# Designing a minibinder against an N-acetylmuramoyl-L-alanine amidase

The target is an N-acetylmuramoyl-L-alanine amidase from Gammaproteobacteria, possibly a single domain of it. Its binding site combines a helical face with neighbouring loops.

Target sequence: MLTQHLHVGVTTTFSPYHPQQIAALKSLAINILQRYPDVSPTNIIGHSDVSPGRKSDPGALFPWKELYLSGIGAWYDEETKTKYCKKFQTNLPNKNDILEKLKTYGYGTTKTEDAQVYQQLIRAFQLHFRPENYSGKVDIETVAILYSLVDKYKSSPRST

Starting binder, 82 residues: DDDDDYEYFFPGLSSSEVKRIIKEIFDDAADSVPPGASTQEVVDAFVDALDKAIKKHPGINPKYIPIHLLYSILNKLLDLFR

Co-folded model of the target and the binder:
């Protein structure tokens, strides 16, 4: 039904994503990262990551994985995701656990007691990392990706 | 746009301060690009302008790369030289 969409979320700057424009963006980002190597891969972000529900750009068609393979930004390891998918078949984390991981990764989690705010936050995560299904509905794959990212990029030095 | 969330470029500065710095970078890059410039020349000019702006504004250190904003700025620069 009903959530159709959504080739929306492309910003005022492009529609559609032309390969030459993506190549130029990659060159720009690589040059910036060479000069500022302390920028964490998790801090290479889209508008929807900082403003869930309010903004959807760069949208589901933005090639985040392609950028990662060129050294730009964060992406999950498939092996780690597969391990979490198996674990979560019988023990899916609850909403509070998921929100804690989202916050640890870097998402804002304020007002998520409101179900629509929570759905929009999950959708923002999916637009970035699981663009095949960005309904905003929690599922095993979404949670497995989230936990894989936290393991890869946000391991706690205090073992919590 | 109403709210571009510019403060994520440079944590510790207000959105309006970051907007002014972003405009400075754009103008500097645009002024230094020759007519008929290649895409790589535009990219290099933007990175050089960014570096100059960071040095001019002590205490700024880029922590985030908001890819949507970089894409927007880059395309505006490229459009100037078509």
């Amino acid at each position: 039904m009903l959530t159709q969409h959504l080739h929306v979320g492309v910003t005022t700057t492009f529609s559609p994503y032309h390969p030459q424009q993506i190549a130029a963006l990659k060159s720009l980002a690589i040059n910036i990262l060479q000069r500022y190597p302390d920028v964490s891969p998790t801090n290479i972000i889209g508008h929807s990551d900082v403003s869930p529900g309010r903004k959807s750009d760069p949208g589901a068609l933005f090639p985040w994985k392609e950028l990662y393979l060129s050294g730009i930004g964060a992406w999950y390891d498939e092996e780690t995701k597969t391990k979490y998918c198996k674990k979560f078949q019988t023990n899916l984390p609850n909403k509070n656990d998921i929100l804690e991981k989202l916050k640890t990764y870097g998402y804002g989690t304020t007002k998520t007691e409101d179900a629509q705010v929570y759905q929009q936050l999950i959708r923002a995560f999916q637009l970035h990392f699981r663009p095949e299904n960005y309904s905003g509905k929690v599922d095993i794959e979404t949670v497995a990706i989230l936990y894989s990212l936290v393991d890869k990029y946000k391991s706690s030095p205090r073992s919590t | 746009d109403d709210d571009d969330d510019y403060e994520y470029f440079f944590p510790g500065l207000s959105s309006s301060e970051v907007k002014r710095i972003i405009k400075e970078i754009f103008d500097d890059a645009a002024d230094s690009v020759p007519p008929g410039a290649s895409t790589q020349e535009v990219v290099d000019a933007f990175v050089d302008a960014l570096d100059k702006a960071i040095k001019k504004h002590p205490g700024i250190n880029p922590k985030y790369i908001p890819i949507h904003l970089l894409y927007s700025i880059l395309n505006k620069l490229l459009d100037l030289f078509r």

Computation, not experiment, supplies every structure here and every verdict on whether binding rises, falls or holds. Each round mutates the best design so far and is compared with it.

## Round 1: V43F and L70V

Problem: Binder V43, in helix 3, touches target S27 and L28; L70, in helix 4, touches target L28 and I32. Should you prioritize V43F with L70V?

Solution: No, predicted binding falls. F43 adds target A24, V70 trades target I32 for L25, and binder T39 and Q40 lose their contacts. The bulky ring may displace its helix, though the shorter valine could also be responsible.

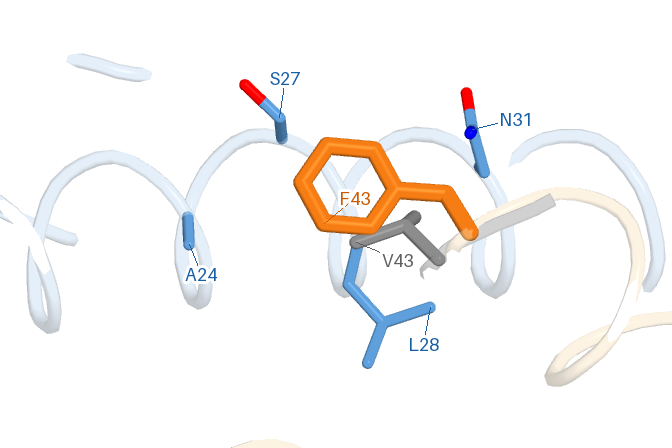
V43F near target A24, S27 and L28, with the old side chain gray, the new one orange and target residues blue. In every panel, a dashed line is a polar contact in that particular model; the text counts only contacts that most of the models share.

## Round 2: F46H and L74V

Problem: Binder F46 rests on target L28, and L74 on target A24, L25 and L28. Do F46H and L74V raise binding?

Solution: They don't; predicted binding drops sharply, and no reliable pose emerges. A more polar ring and a shorter side chain probably cover this greasy patch poorly.

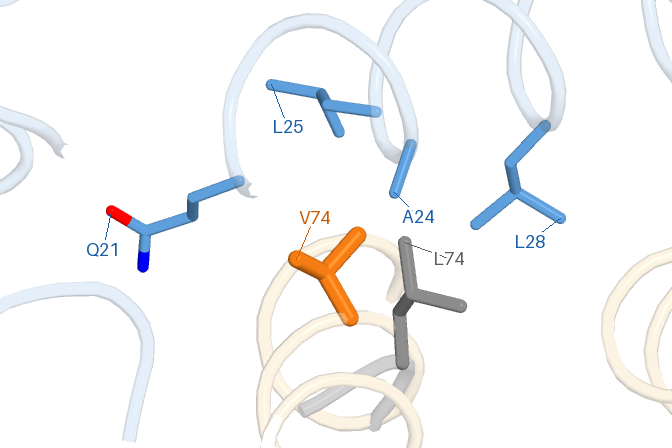
L74V near target A24, L25 and L28.

## Round 3: Y64E and I65R

Problem: In a binder loop, Y64 touches target N43 and I45. I65 nestles among target I32, L33, V39 and I44, its backbone hydrogen-bonding to target N43 and I45. Should we expect Y64E with I65R to help?

Solution: No, expect a steep decline. The binder cannot be placed confidently, plausibly because charges suit this largely nonpolar region badly.

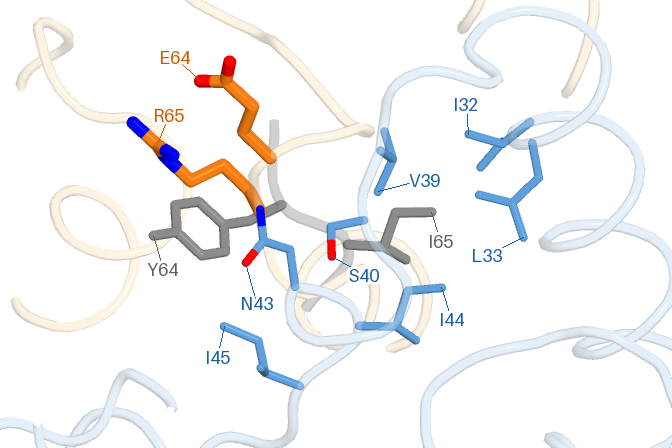
I65R and Y64E laid onto the earlier pose, near target I32, N43, I44 and I45.

## Round 4: D4S and I67R

Problem: Binder D4 grazes target H47, while I67, in helix 4, sits against target L25, F62, W64 and L67. Would D4S with I67R tighten or loosen the grip?

Solution: Loosen it, in the model. The pose changes, S4 has no steady partner, and R67 hydrogen-bonds to target N43. The hydrophobic pocket likely rejects arginine's charge.

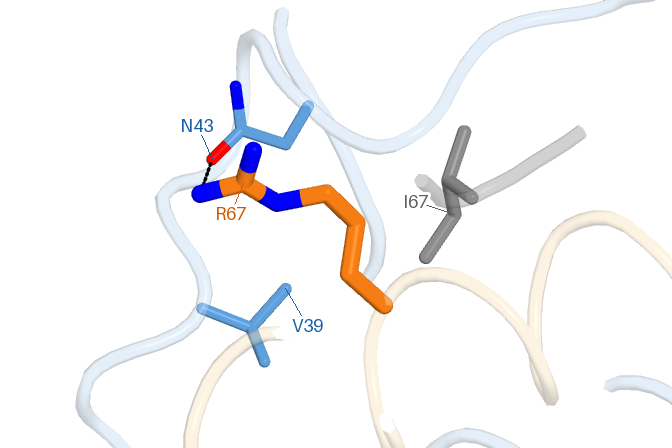
I67R near target V39 and N43, with the old binder laid onto the new pose.

## Round 5: D3P and I65L

Problem: Binder D3 forms a salt bridge with target R54, and I65 fills the hollow around target I32 and I44. Do D3P and I65L deserve priority?

Solution: Yes, predicted binding rises, and this becomes the best design so far. P3 makes no lasting contact, but binder D2 takes over the bridge. L65 retains target I32, I44 and both backbone bonds. Leucine may fit better, though the contacts don't explain the gain.

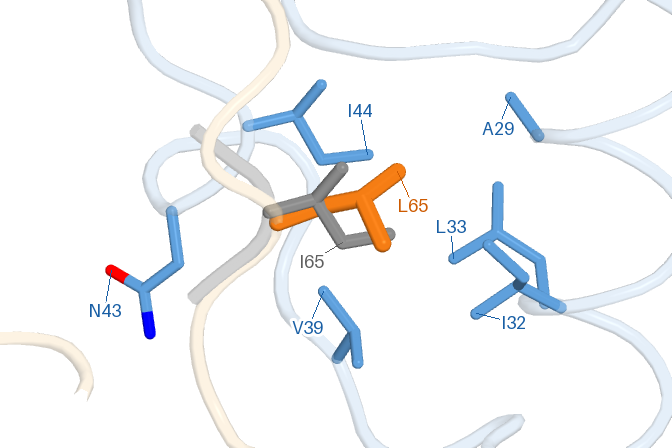
I65L near target I32, L33, V39 and I44.

## Round 6: D5Q and V47Y

Problem: Binder D5 engages target H47, S51 and R54; V47 lies against target N31, I32 and R35. Do D5Q and V47Y strengthen binding?

Solution: They don't; predicted binding is flat, so neither is kept. Y47 retains valine's partners. Q5 keeps only target H47, but binder D4 now bridges to target R54, suggesting that neighbouring aspartates can substitute for each other.

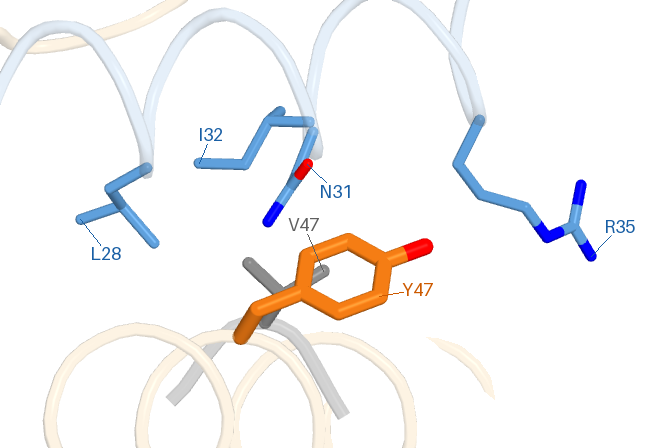
V47Y near target N31, I32 and R35.

## Round 7: Y71E and L78I

Problem: Binder Y71 covers target Y17, Q21 and L25, hydrogen-bonding to that glutamine; L78 brushes target A24. Would Y71E with L78I improve the binder?

Solution: No, expect no meaningful change. I78 remains peripheral, and E71 touches only target L25. The contacts don't reveal why losing the ring costs so little.

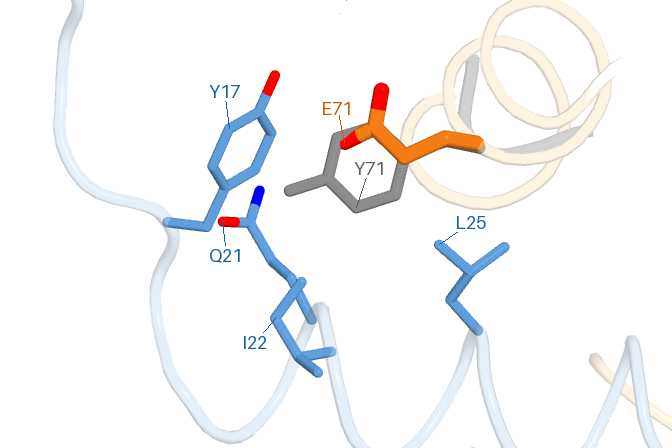
Y71E near target Y17, Q21 and L25.

## Round 8: I54M and L74D

Problem: Binder I54 leans on target Y36, and L74 on target A24, L25 and L28. How would I54M with L74D affect the grip?

Solution: They are predicted to loosen it greatly. M54 still reaches target Y36, but D74 scarcely meets the target, and binder Y71 loses target Q21. A carboxylate facing nonpolar side chains is the likelier cause.

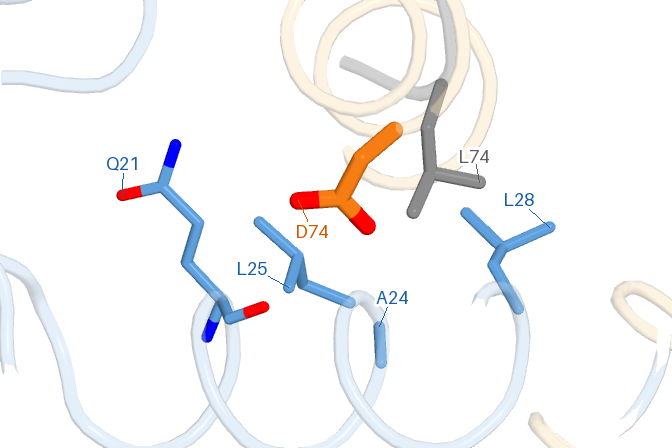
L74D near target A24, L25 and L28.

## Round 9: F46L and D51E

Problem: Binder F46 touches target L28; D51 forms a salt bridge with target R35 and a hydrogen bond with target Y36. Should you prioritize F46L with D51E?

Solution: There is no particular reason to; predicted binding is unchanged. L46 preserves the nonpolar contact, and E51 keeps the bridge without the hydrogen bond. Similar chemistry seems sufficient.

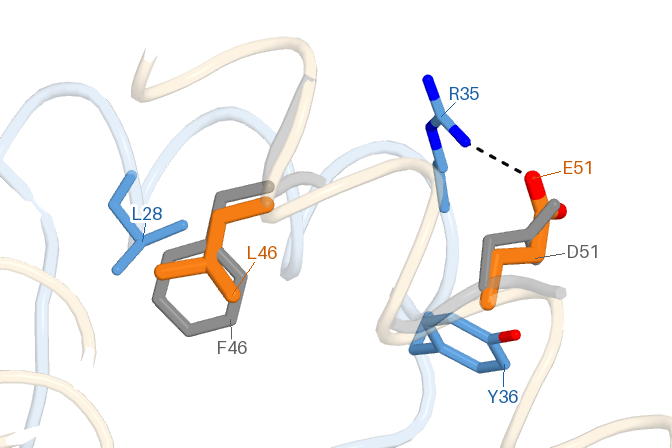
D51E and F46L near target L28, R35 and Y36.

## Round 10: L50Y and D51T

Problem: Binder L50 meets target I32, while D51 holds target R35 and Y36. Do L50Y and D51T raise binding?

Solution: They don't; computed binding stays level. Y50 still meets target I32, and T51 hydrogen-bonds to target R35 while touching target Y36. A neutral polar group apparently serves here.

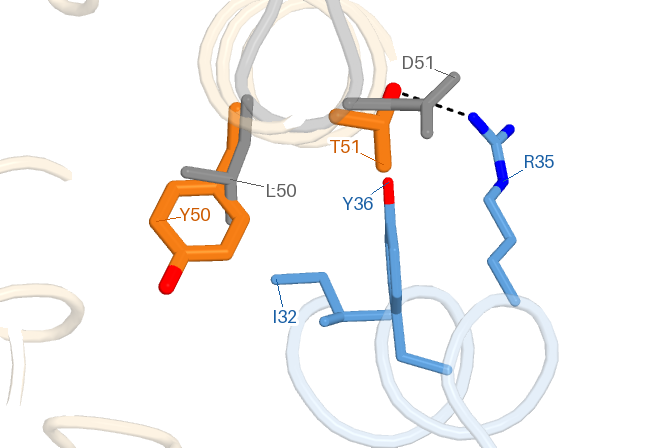
D51T and L50Y near target I32, R35 and Y36.

## Round 11: D5N and D51Q

Problem: Binder D5 and D51 form salt bridges with target R54 and R35, respectively. Should we expect improvement from D5N with D51Q?

Solution: No, expect much the same binding. N5 loses steady contact, while Q51 hydrogen-bonds to target R35. Neither charge looks essential, perhaps because water competes for such bridges.

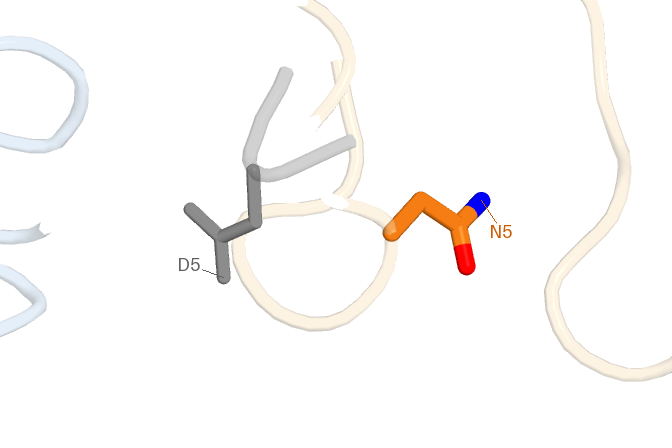
D5N, with the old binder laid onto the new pose and no target residue close enough to draw.

## Round 12: I54S and Y71A

Problem: Binder I54 contacts target Y36, and Y71 spans target Y17, Q21 and L25. Would I54S with Y71A tighten or loosen the grip?

Solution: Loosen it, by prediction. S54 hydrogen-bonds to target Y36, and A71 retains only target L25. Glutamate lost the same partners harmlessly in round 7, so alanine's smallness or the missing isoleucine may matter.

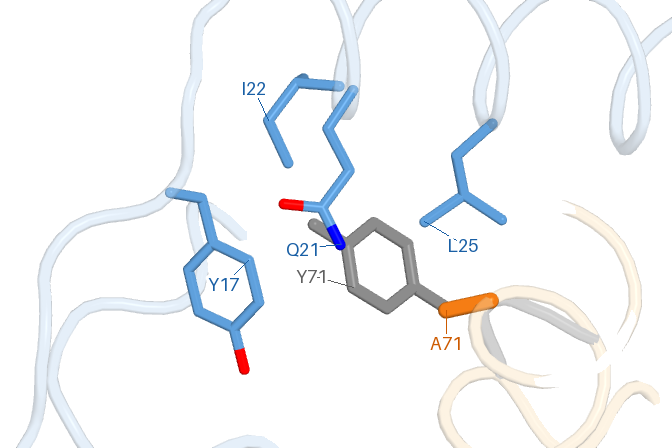
Y71A near target Y17, Q21 and L25.

## Round 13: Y8P and N75V

Problem: Binder Y8, in helix 1, touches target I45 and V50; N75, in helix 4, touches target Q21. Are Y8P and N75V worth prioritizing?

Solution: Yes, predicted binding rises, and both join D3P and I65L in the best design so far. Each keeps its partners, while binder Y6 gains target H47. Proline may reposition the first helix, or valine may pack better; their effects cannot be separated.

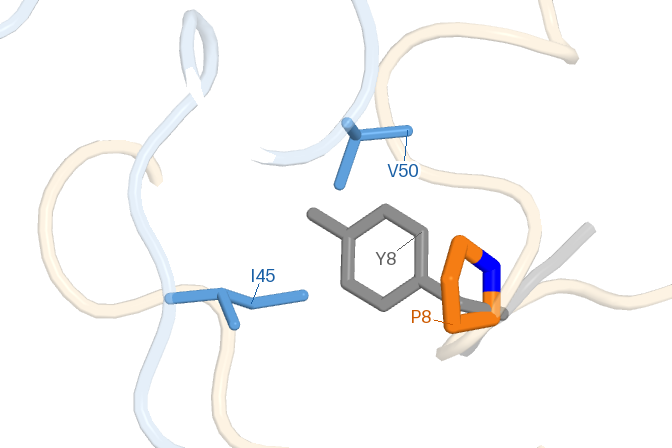
Y8P near target I45 and V50.

## Round 14: F46E and L65R

Problem: Binder F46 covers target L28, and L65 lies against target I32 and I44. Do F46E and L65R increase binding?

Solution: They don't; predicted binding falls steeply, leaving no trustworthy pose. Both put charge against hydrophobic surfaces, which probably explains the decline.

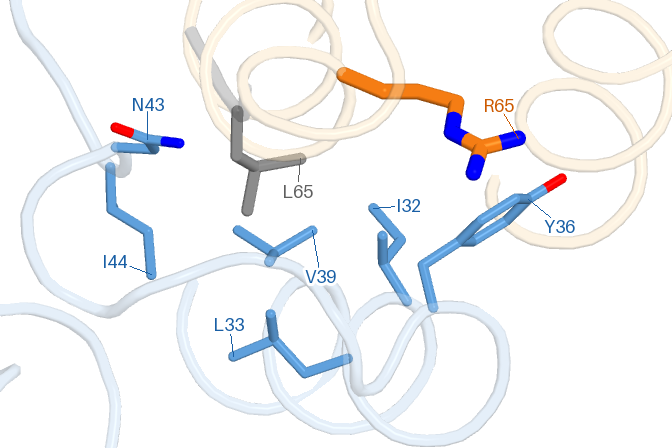
L65R laid onto the earlier pose, near target I32, L33, V39 and I44.

## Round 15: D51E and H68M

Problem: Binder D51 holds target R35 and Y36; H68 hydrogen-bonds to target Y17 and D57 and touches target P58 and F62. Would D51E with H68M improve the binder?

Solution: No, expect little change. E51 keeps the salt bridge, and M68 settles against target H47, D57 and P58. That packing may offset the lost hydrogen bonds.

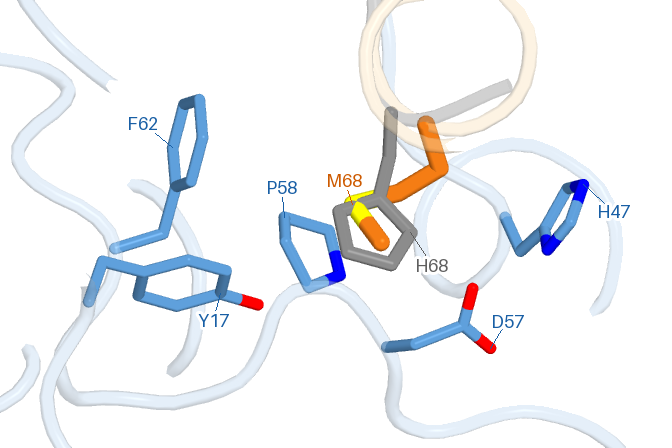
H68M near target Y17, H47, D57 and P58.

## What this target wants

The best design overall comes from round 13, carries D3P, Y8P, I65L and N75V, and has a confidently predicted interface.

Final sequence: DDPDDYEPFFPGLSSSEVKRIIKEIFDDAADSVPPGASTQEVVDAFVDALDKAIKKHPGINPKYLPIHLLYSILVKLLDLFR

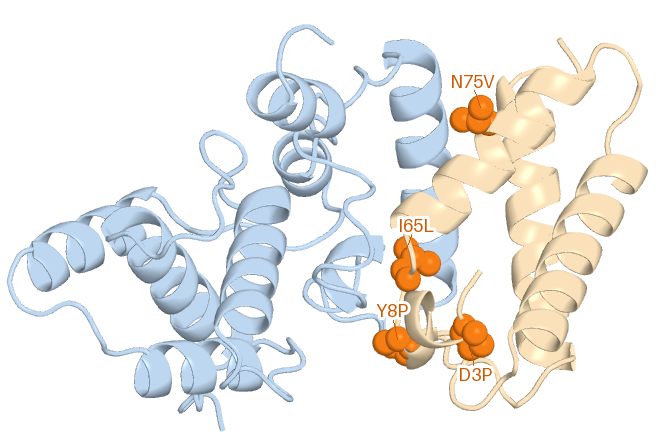
The final complex, with the target pale blue, the binder pale orange and side chains that differ from the start as orange spheres.

The predictions favor a hydrophobic centre: binder leucine 65 against target I32 and I44, isoleucine 67 against target L25, F62 and W64, phenylalanine or leucine 46 against target L28, and leucine 74 against target A24, L25 and L28. They also favor preserving the binder loop's backbone bonds to target N43 and I45, and the pairing of binder P8 with V75.

The rim appears more forgiving. Binder position 51 accepts acidic or neutral polar partners for target R35, positions 47 and 50 accept tyrosine, and 68 accepts methionine.

Although mutations were always tested in pairs, the predictions argue against charge at binder positions 46, 65, 67 and 74, and for caution in enlarging 43 while shrinking 70, or shrinking 54 and 71 together.